Scientist: The target is an Aspergillus thioredoxin, a small redox protein, and the binder is a nanobody, numbered sequentially along its chain.

Target: MAYSLPLDITDRFLCVTSKSEFDTLIESSKVVIIFCTAEWCGPCKAMDPLFYEHAAEYKERSDSMKFVKVDTDDVPELAQELGIRSIPAFLVFENGEKVDSAANPAALKQLVDWAAGQLE

Starting nanobody: EVQLQASGGGLVQAGGSLRLSCAASGRTISSLASAWFRQAPGKEREFVTAIAAYRGRPSYTDSVKGRFTISRDNAKNTVYLEMNSLKPEDTAVYYCATYDFGYDPSSGSFTIKTYWGQGTQVTVSS

A model of the two together, with the target as the first chain:
Amino acid sequence: MAYSLPLDITDRFLCVTSKSEFDTLIESSKVVIIFCTAEWCGPCKAMDPLFYEHAAEYKERSDSMKFVKVDTDDVPELAQELGIRSIPAFLVFENGEKVDSAANPAALKQLVDWAAGQLE
Amino acid sequence: EVQLQASGGGLVQAGGSLRLSCAASGRTISSLASAWFRQAPGKEREFVTAIAAYRGRPSYTDSVKGRFTISRDNAKNTVYLEMNSLKPEDTAVYYCATYDFGYDPSSGSFTIKTYWGQGTQVTVSS
Repeated sequence: MAYSLPLDITDRFLCVTSKSEFDTLIESSKVVIIFCTAEWCGPCKAMDPLFYEHAAEYKERSDSMKFVKVDTDDVPELAQELGIRSIPAFLVFENGEKVDSAANPAALKQLVDWAAGQLE
Repeated sequence: EVQLQASGGGLVQAGGSLRLSCAASGRTISSLASAWFRQAPGKEREFVTAIAAYRGRPSYTDSVKGRFTISRDNAKNTVYLEMNSLKPEDTAVYYCATYDFGYDPSSGSFTIKTYWGQGTQVTVSS
């Protein structure tokens, strides 16, 4: 599996910096996939390439399917509200509601495949 | 385990200032993210401000930006909230929280544990 950086899809890699920014995003997008991480988290950084690869695969649907990161050290109140008990963690929101989560590569793939199916 | 003691609340007139303190014991706060929340009568607890463990980057809810400042003094193991230009809508019980990230080798992940202090009352009269 080859890694790439989708330089033309910057809004799919936005790092959420506040709860209000997050709320706006999930209310305005059909599907949002959230990667909960932290800058110092080695296991989280190991997942970066896979997350970016999934985002790049769906770049043509970026108007309805967003990939974003939440730094749980920078926005701990959002992590708390979302019920994040460990990182790395992945969440999917559909129409503003949390509908699933994942914590490993296989589960992330299933979560992304499901989310893409909701766009039809 | 972290124990938090919030203090510094009181009664102040609109336009006034207060500084809240959140003293921690049991652990140093230099490795912990910290936050202030508030709860007004009849409302849910809401986020006010946070300061990251790494690099100490602060963040604020929109209604307090420019008026409130969070800071951390690692030598005193204390987080502060400087509140200026206070308004009646700032009246609330203020709570501090810290977030402890612990590595779990069995899962290869970091767990997040939240600790809460007791509240300190801030009342802003018109």

Where do they meet?

Colleague: Mostly at target loops: Glu39 to Cys41, Thr72 to Asp74 and Arg85 to Pro88, with helical Pro43, Pro76 and Gln80 alongside. All structures and outcomes here are computed predictions, with no assay behind them.

Scientist: Start with the binder replacements Ala33→Thr, Ser109→Val and Phe110→Tyr. In CDR1, Ala33 meets target Pro76. In CDR3, Ser109 grazes target Ser86 to Pro88, and Phe110 lies against Trp40, Cys41, Pro43 and Ile87.

Colleague: The model makes this variant far less likely to bind. It finds no reliable pose, so the cause is unclear.

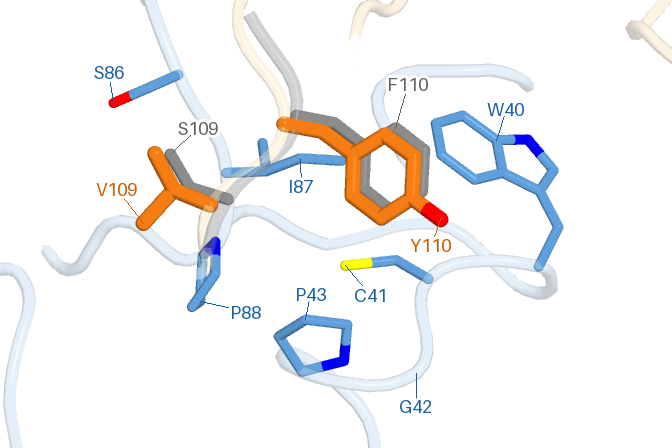
Phe110→Tyr and Ser109→Val near target Trp40, Pro43 and Ile87, with old side chains gray, new ones orange and target residues blue. Each close-up shows one of several predicted models, with close polar atoms joined by dashes; some don't hold up in repeat predictions, and the text doesn't count them.

Scientist: What about Ala52→Ser, Tyr54→Gln and Ser109→Asn? In CDR2, Ala52 touches target Asp73, and Tyr54 contacts Glu39, Trp40 and Asp73.

Colleague: Binding is again far less likely, by the model, with no dependable structure. Losing the ring beside target Trp40 may contribute.

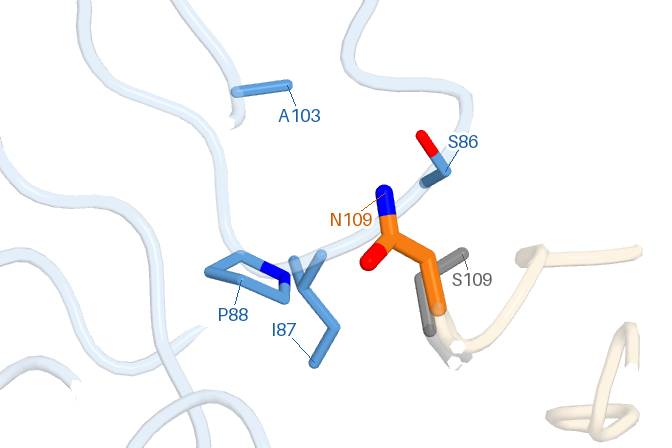
Ser109→Asn near target Ser86, Pro88 and Ala103.

Scientist: And Tyr99→Arg, Phe101→Leu and Phe110→Met, all in CDR3? Tyr99 contacts target Pro76 and Gln80; Phe101 contacts Trp40, Thr72, Asp73 and Ile87.

Colleague: This is predicted to be far less likely to bind, and cannot be placed reliably. Removing three aromatic rings probably sacrifices too much packing.

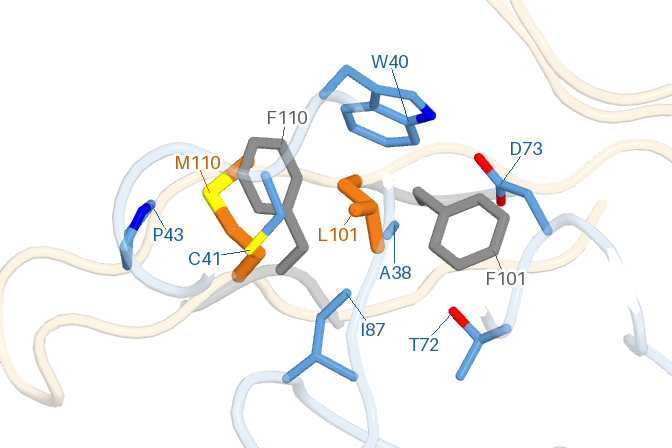
Phe110→Met and Phe101→Leu near target Trp40 and Ile87.

Scientist: Take Ala33→Val, Phe110→Ala and Thr111→Ile. Thr111, in CDR3, only brushes target Arg85 and Ser86.

Colleague: The model rates binding far less likely and settles on no pose. Alanine may leave the hydrophobic patch around target Trp40 uncovered.

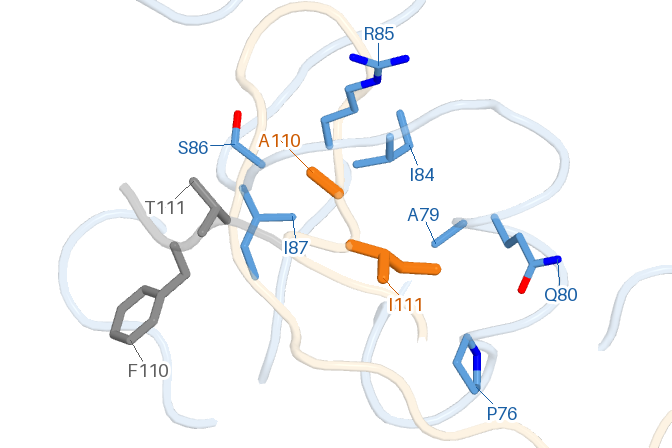
Phe110→Ala and Thr111→Ile, overlaid on the starting pose, near target Arg85 to Ile87.

Scientist: Next come Ala53→Ser, Phe101→Tyr and Phe110→Tyr. Ala53, in CDR2, hydrogen-bonds to target Asp73 through its backbone.

Colleague: This variant is more likely to bind, by the model, and becomes the current lead. Ser53 adds a hydrogen bond to target Asp73, and Tyr101 bonds to Thr72's side chain and backbone. Tyr110 retains the backbone bond to target Ile87. The hydroxyls plausibly add polar contacts while both rings stay against target Trp40, though no replacement earns sole credit.

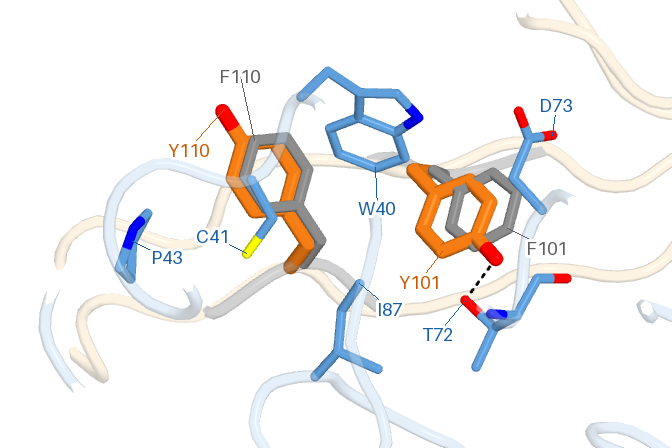
Phe110→Tyr and Phe101→Tyr near target Trp40, Thr72 and Ile87.

Scientist: What does Gly108→Asp do alone? That CDR3 glycine hardly reaches target Pro43.

Colleague: It makes binding more likely in the model and joins the current lead. Asp108 rests against target Pro43, so added contact may matter more than charge.

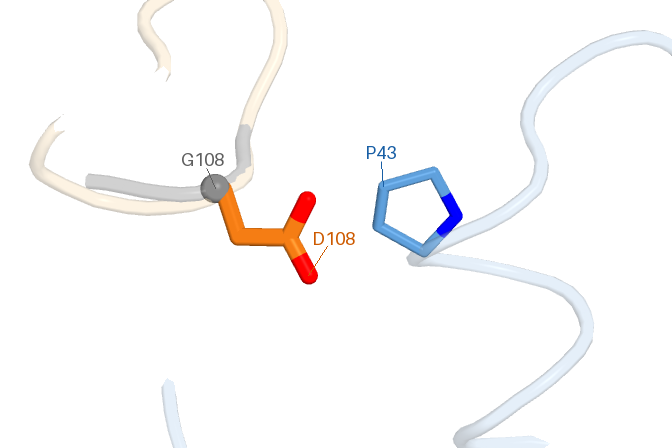
Gly108→Asp beside target Pro43.

Scientist: Now Ala33→Thr, Tyr99→Trp and Thr111→Ile? Here Ala33 skims target Asp73, and Tyr99 hydrogen-bonds to Gln80.

Colleague: The prediction is that it is less likely to bind. Thr33 bonds to target Asp73 and touches Pro76, while Ile111 stays peripheral. Trp99 contacts target Pro76 and Gln80 without the hydrogen bond, and two framework contacts disappear, which may contribute.

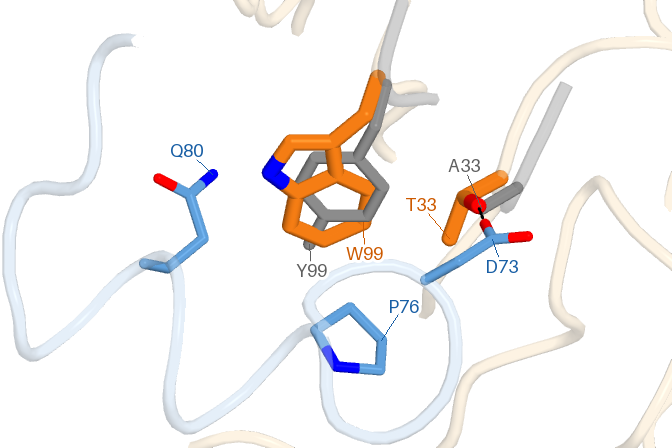
Tyr99→Trp and Ala33→Thr near target Asp73, Pro76 and Gln80.

Scientist: How about Ala33→Thr, Ala52→Ser and Lys113→Thr? Lys113, in CDR3, has no lasting target contact.

Colleague: This too is less likely to bind, by the model. Thr33 makes the same contacts, Ser52 still meets target Asp73, and Thr113 stays clear. Binder Tyr101 loses a bond to target Thr72 and contact with Ile87, a possible cost.

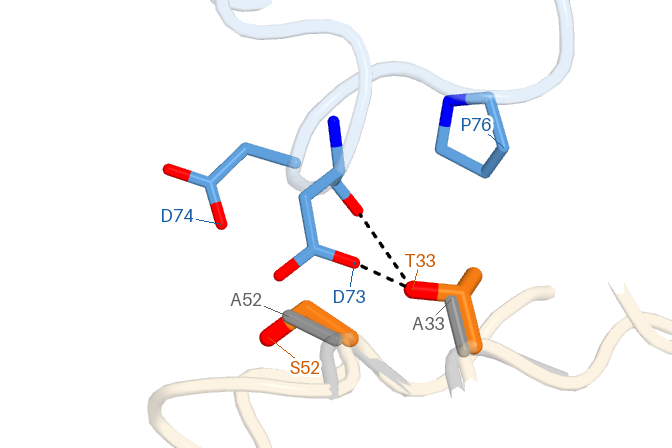
Ala33→Thr and Ala52→Ser near target Asp73, Asp74 and Pro76.

Scientist: And Ala33→Thr by itself, beside target Asp73?

Colleague: Even alone, it is predicted to be less likely to bind. It gains the bond to target Asp73 and contact with Pro76, so the contacts don't explain the result. Perhaps space is tight there.

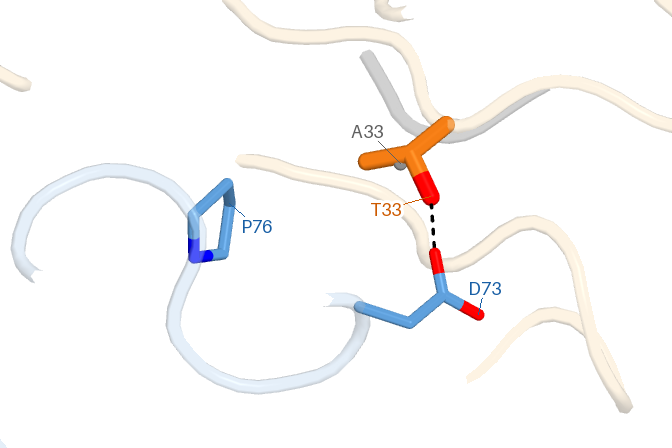
Ala33→Thr near target Asp73 and Pro76.

Scientist: Consider Tyr99→Lys, Ser109→Val and Thr111→Glu. Tyr99 holds target Pro76 and Gln80; the others lightly touch the Arg85 loop.

Colleague: By the model, binding is far less likely. Lys99 turns to target Thr72 and forms a salt bridge with Asp73, which loses its bond to binder Tyr54. Val109 contacts the loop more closely, and Glu111 remains marginal. These gains may not repay abandoning target Pro76 and Gln80.

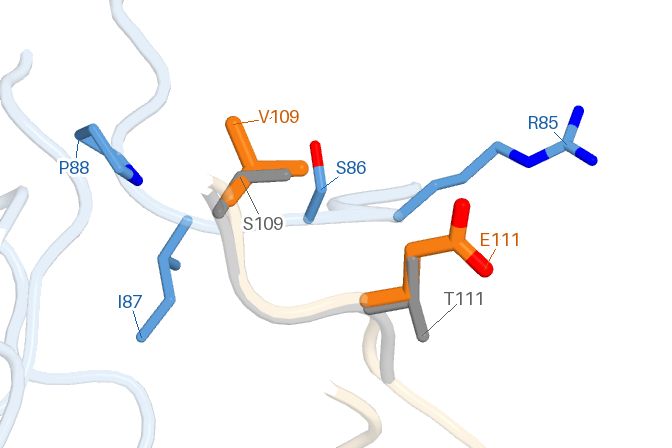
Ser109→Val and Thr111→Glu near target Arg85 to Pro88.

Scientist: What of Arg55→Lys and Ser59→Asn in CDR2? Arg55 forms a salt bridge with target Glu39, and Ser59 just reaches Asp74.

Colleague: The pair is more likely to bind, the model says, and enters the current lead. Lys55 preserves the salt bridge, while Asn59 hydrogen-bonds to target Asp74's backbone. The amide's longer reach may help, though it is not isolated.

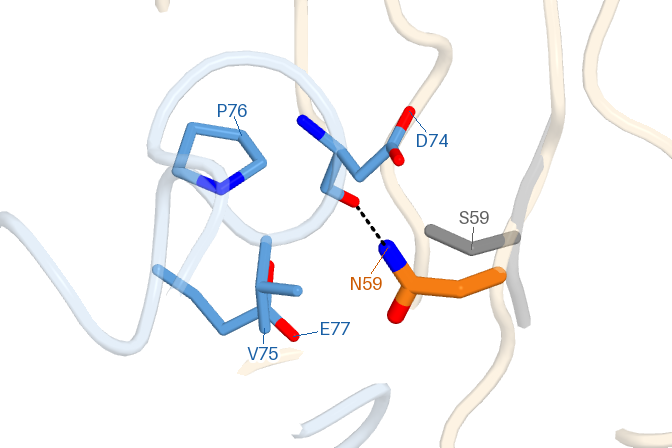
Ser59→Asn near target Asp74 to Glu77.

Scientist: Then Tyr54→Arg, Tyr110→Gly and Thr111→Asp? Both tyrosines lie against target Trp40.

Colleague: That is far less likely to bind, by the model, and yields no trustworthy pose. Two rings are lost, and flexible glycine may also loosen the backbone pairing with target Ile87.

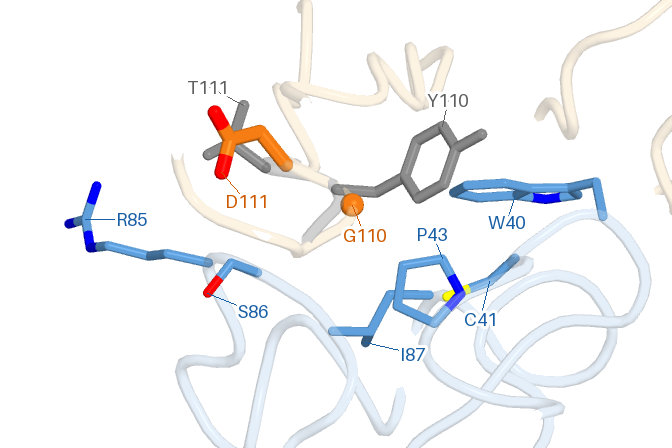
Tyr110→Gly and Thr111→Asp near target Trp40, Arg85 and Ile87.

Scientist: Suppose Ala52→Arg, Lys55→Arg and Thr111→Ser. Ala52 sits against target Asp73, and Lys55 pairs with Glu39.

Colleague: The model finds it less likely to bind. Arg52 forms a salt bridge with target Asp74, Arg55 keeps the one with Glu39, and Ser111 hardly engages. The contacts offer no clear explanation, though arginine may be too bulky at 52.

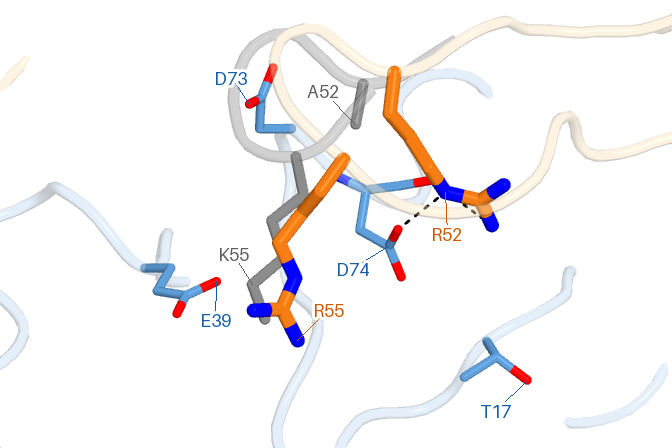
Ala52→Arg and Lys55→Arg near target Glu39, Asp73 and Asp74.

Scientist: And Tyr99→Glu, Tyr101→Lys and Asp108→Asn? These contact target Gln80, Trp40 and Pro43, respectively.

Colleague: Predicted binding becomes far less likely, with the pose uncertain. Charged chains probably substitute poorly for rings that both pack and hydrogen-bond.

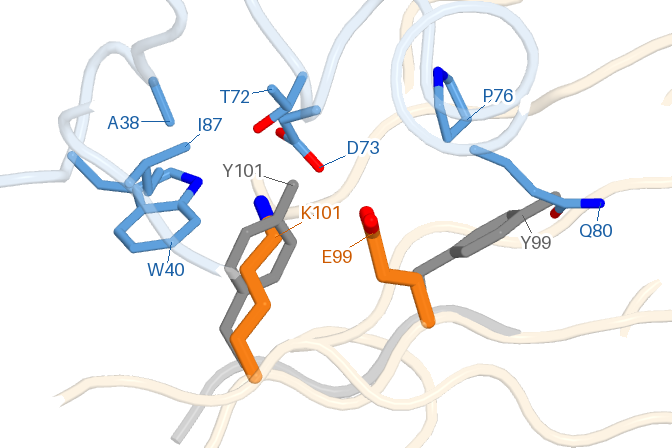
Tyr101→Lys and Tyr99→Glu, overlaid on the earlier pose, near target Trp40, Thr72 and Gln80.

Scientist: What happens with Ala33→Ile, Asn59→Tyr and Tyr99→Ile? The old residues border target Asp73, Asp74 and Gln80, respectively.

Colleague: The variant is far less likely to bind, according to the model, and the pose moves. Ile33 meets target Asp73, Tyr59 reaches Ser18, Lys19, Val75 and Glu77, and Ile99 nearly loses Gln80. Added bulk at 33 and 59 may displace the nanobody.

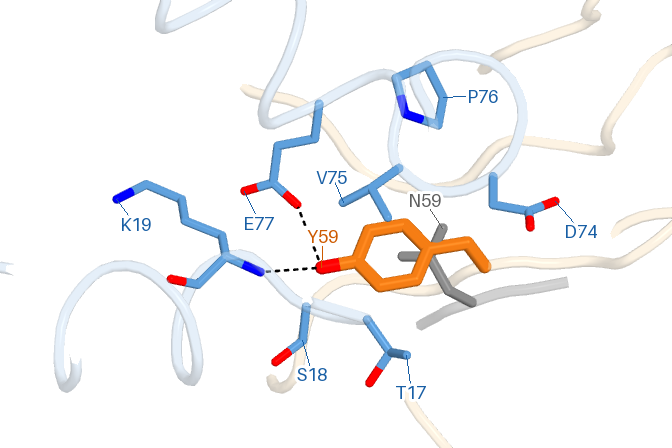
Asn59→Tyr near target Ser18, Lys19, Val75 and Glu77.

Scientist: How do Ala52→Ser, Asp108→Ser and Ser109→Arg fare? Ala52 meets target Asp73, Asp108 meets Pro43, and Ser109 grazes Ser86 to Pro88.

Colleague: Together they are more likely to bind, by the model, and make the current lead. Arg109 hydrogen-bonds to target Ser86 and the backbones of Pro88 and Ala103, while Ser52 stays against Asp73. Binder Arg57 gains a salt bridge with target Glu39. These bonds may outweigh Ser108's looser contact with target Pro43 and binder Tyr54's lost contacts with Glu39 and Asp73.

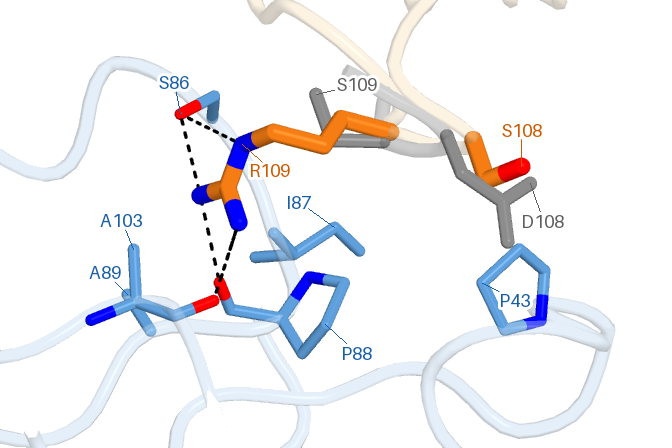
Ser109→Arg and Asp108→Ser near target Pro43, Ser86, Pro88 and Ala103.

Scientist: What about Ala33→Leu, Tyr110→Ile and Ile112→Asp? Tyr110 covers target Trp40, Cys41 and Ile87. Ile112, in CDR3, contacts target Ile84 and pairs backbones with Arg85.

Colleague: The model puts it as far less likely to bind and cannot place it dependably. Losing a ring and putting charge beside target Ile84 could both hurt.

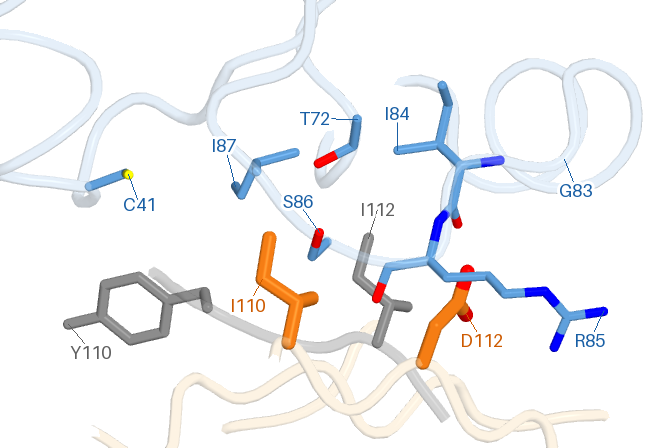
Tyr110→Ile and Ile112→Asp, overlaid on the earlier pose, near target Ile84, Arg85 and Ile87.

Scientist: And Ser53→Lys, Arg109→Ile and Ile112→Asn? Ser53 bonds to target Asp73, Arg109 to Ser86, Pro88 and Ala103, and Ile112 lies against Ile84.

Colleague: It is far less likely to bind, by the model, with no credible pose. Lost side-chain hydrogen bonds and hydrophobic contact are plausible causes.

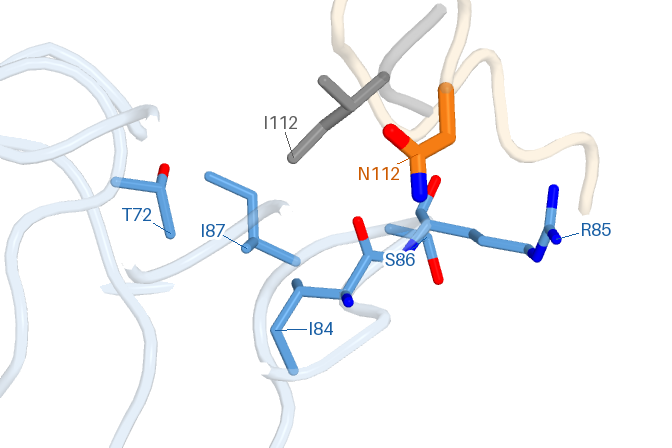
Ile112→Asn, overlaid on the earlier pose, near target Ile84 and Arg85.

Scientist: Which design is best overall?

Colleague: The current lead, which is predicted to be far more likely to bind than the start. It carries Ala52→Ser, Ala53→Ser, Arg55→Lys, Ser59→Asn, Phe101→Tyr, Gly108→Ser, Ser109→Arg and Phe110→Tyr.

Its sequence: EVQLQASGGGLVQAGGSLRLSCAASGRTISSLASAWFRQAPGKEREFVTAISSYKGRPNYTDSVKGRFTISRDNAKNTVYLEMNSLKPEDTAVYYCATYDYGYDPSSSRYTIKTYWGQGTQVTVSS

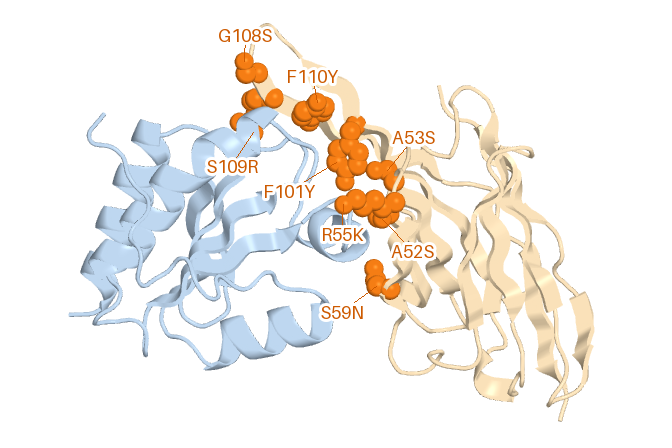
The whole final complex, with the target pale blue, the binder pale orange and side chains that differ from the start as orange spheres.

Scientist: So what does this target want from a binder?

Colleague: The predictions favor aromatic rings at binder 101 and 110 against target Trp40, and Tyr99 against Pro76 and Gln80. Binder Tyr110 and hydrophobic Ile112 pair backbones with the target's Arg85 loop, while Arg109 supplies long-reaching hydrogen bonds. In CDR2, they favor compact polar residues at 52, 53 and 59 beside target Asp73 and Asp74, and positive charges at 55 and 57 facing Glu39.

They disfavor enlarging binder Ala33, stripping the aromatic rings or making 112 polar, although only Ala33→Thr among these is tested alone. An extra hydrogen bond or salt bridge does not by itself ensure a better prediction.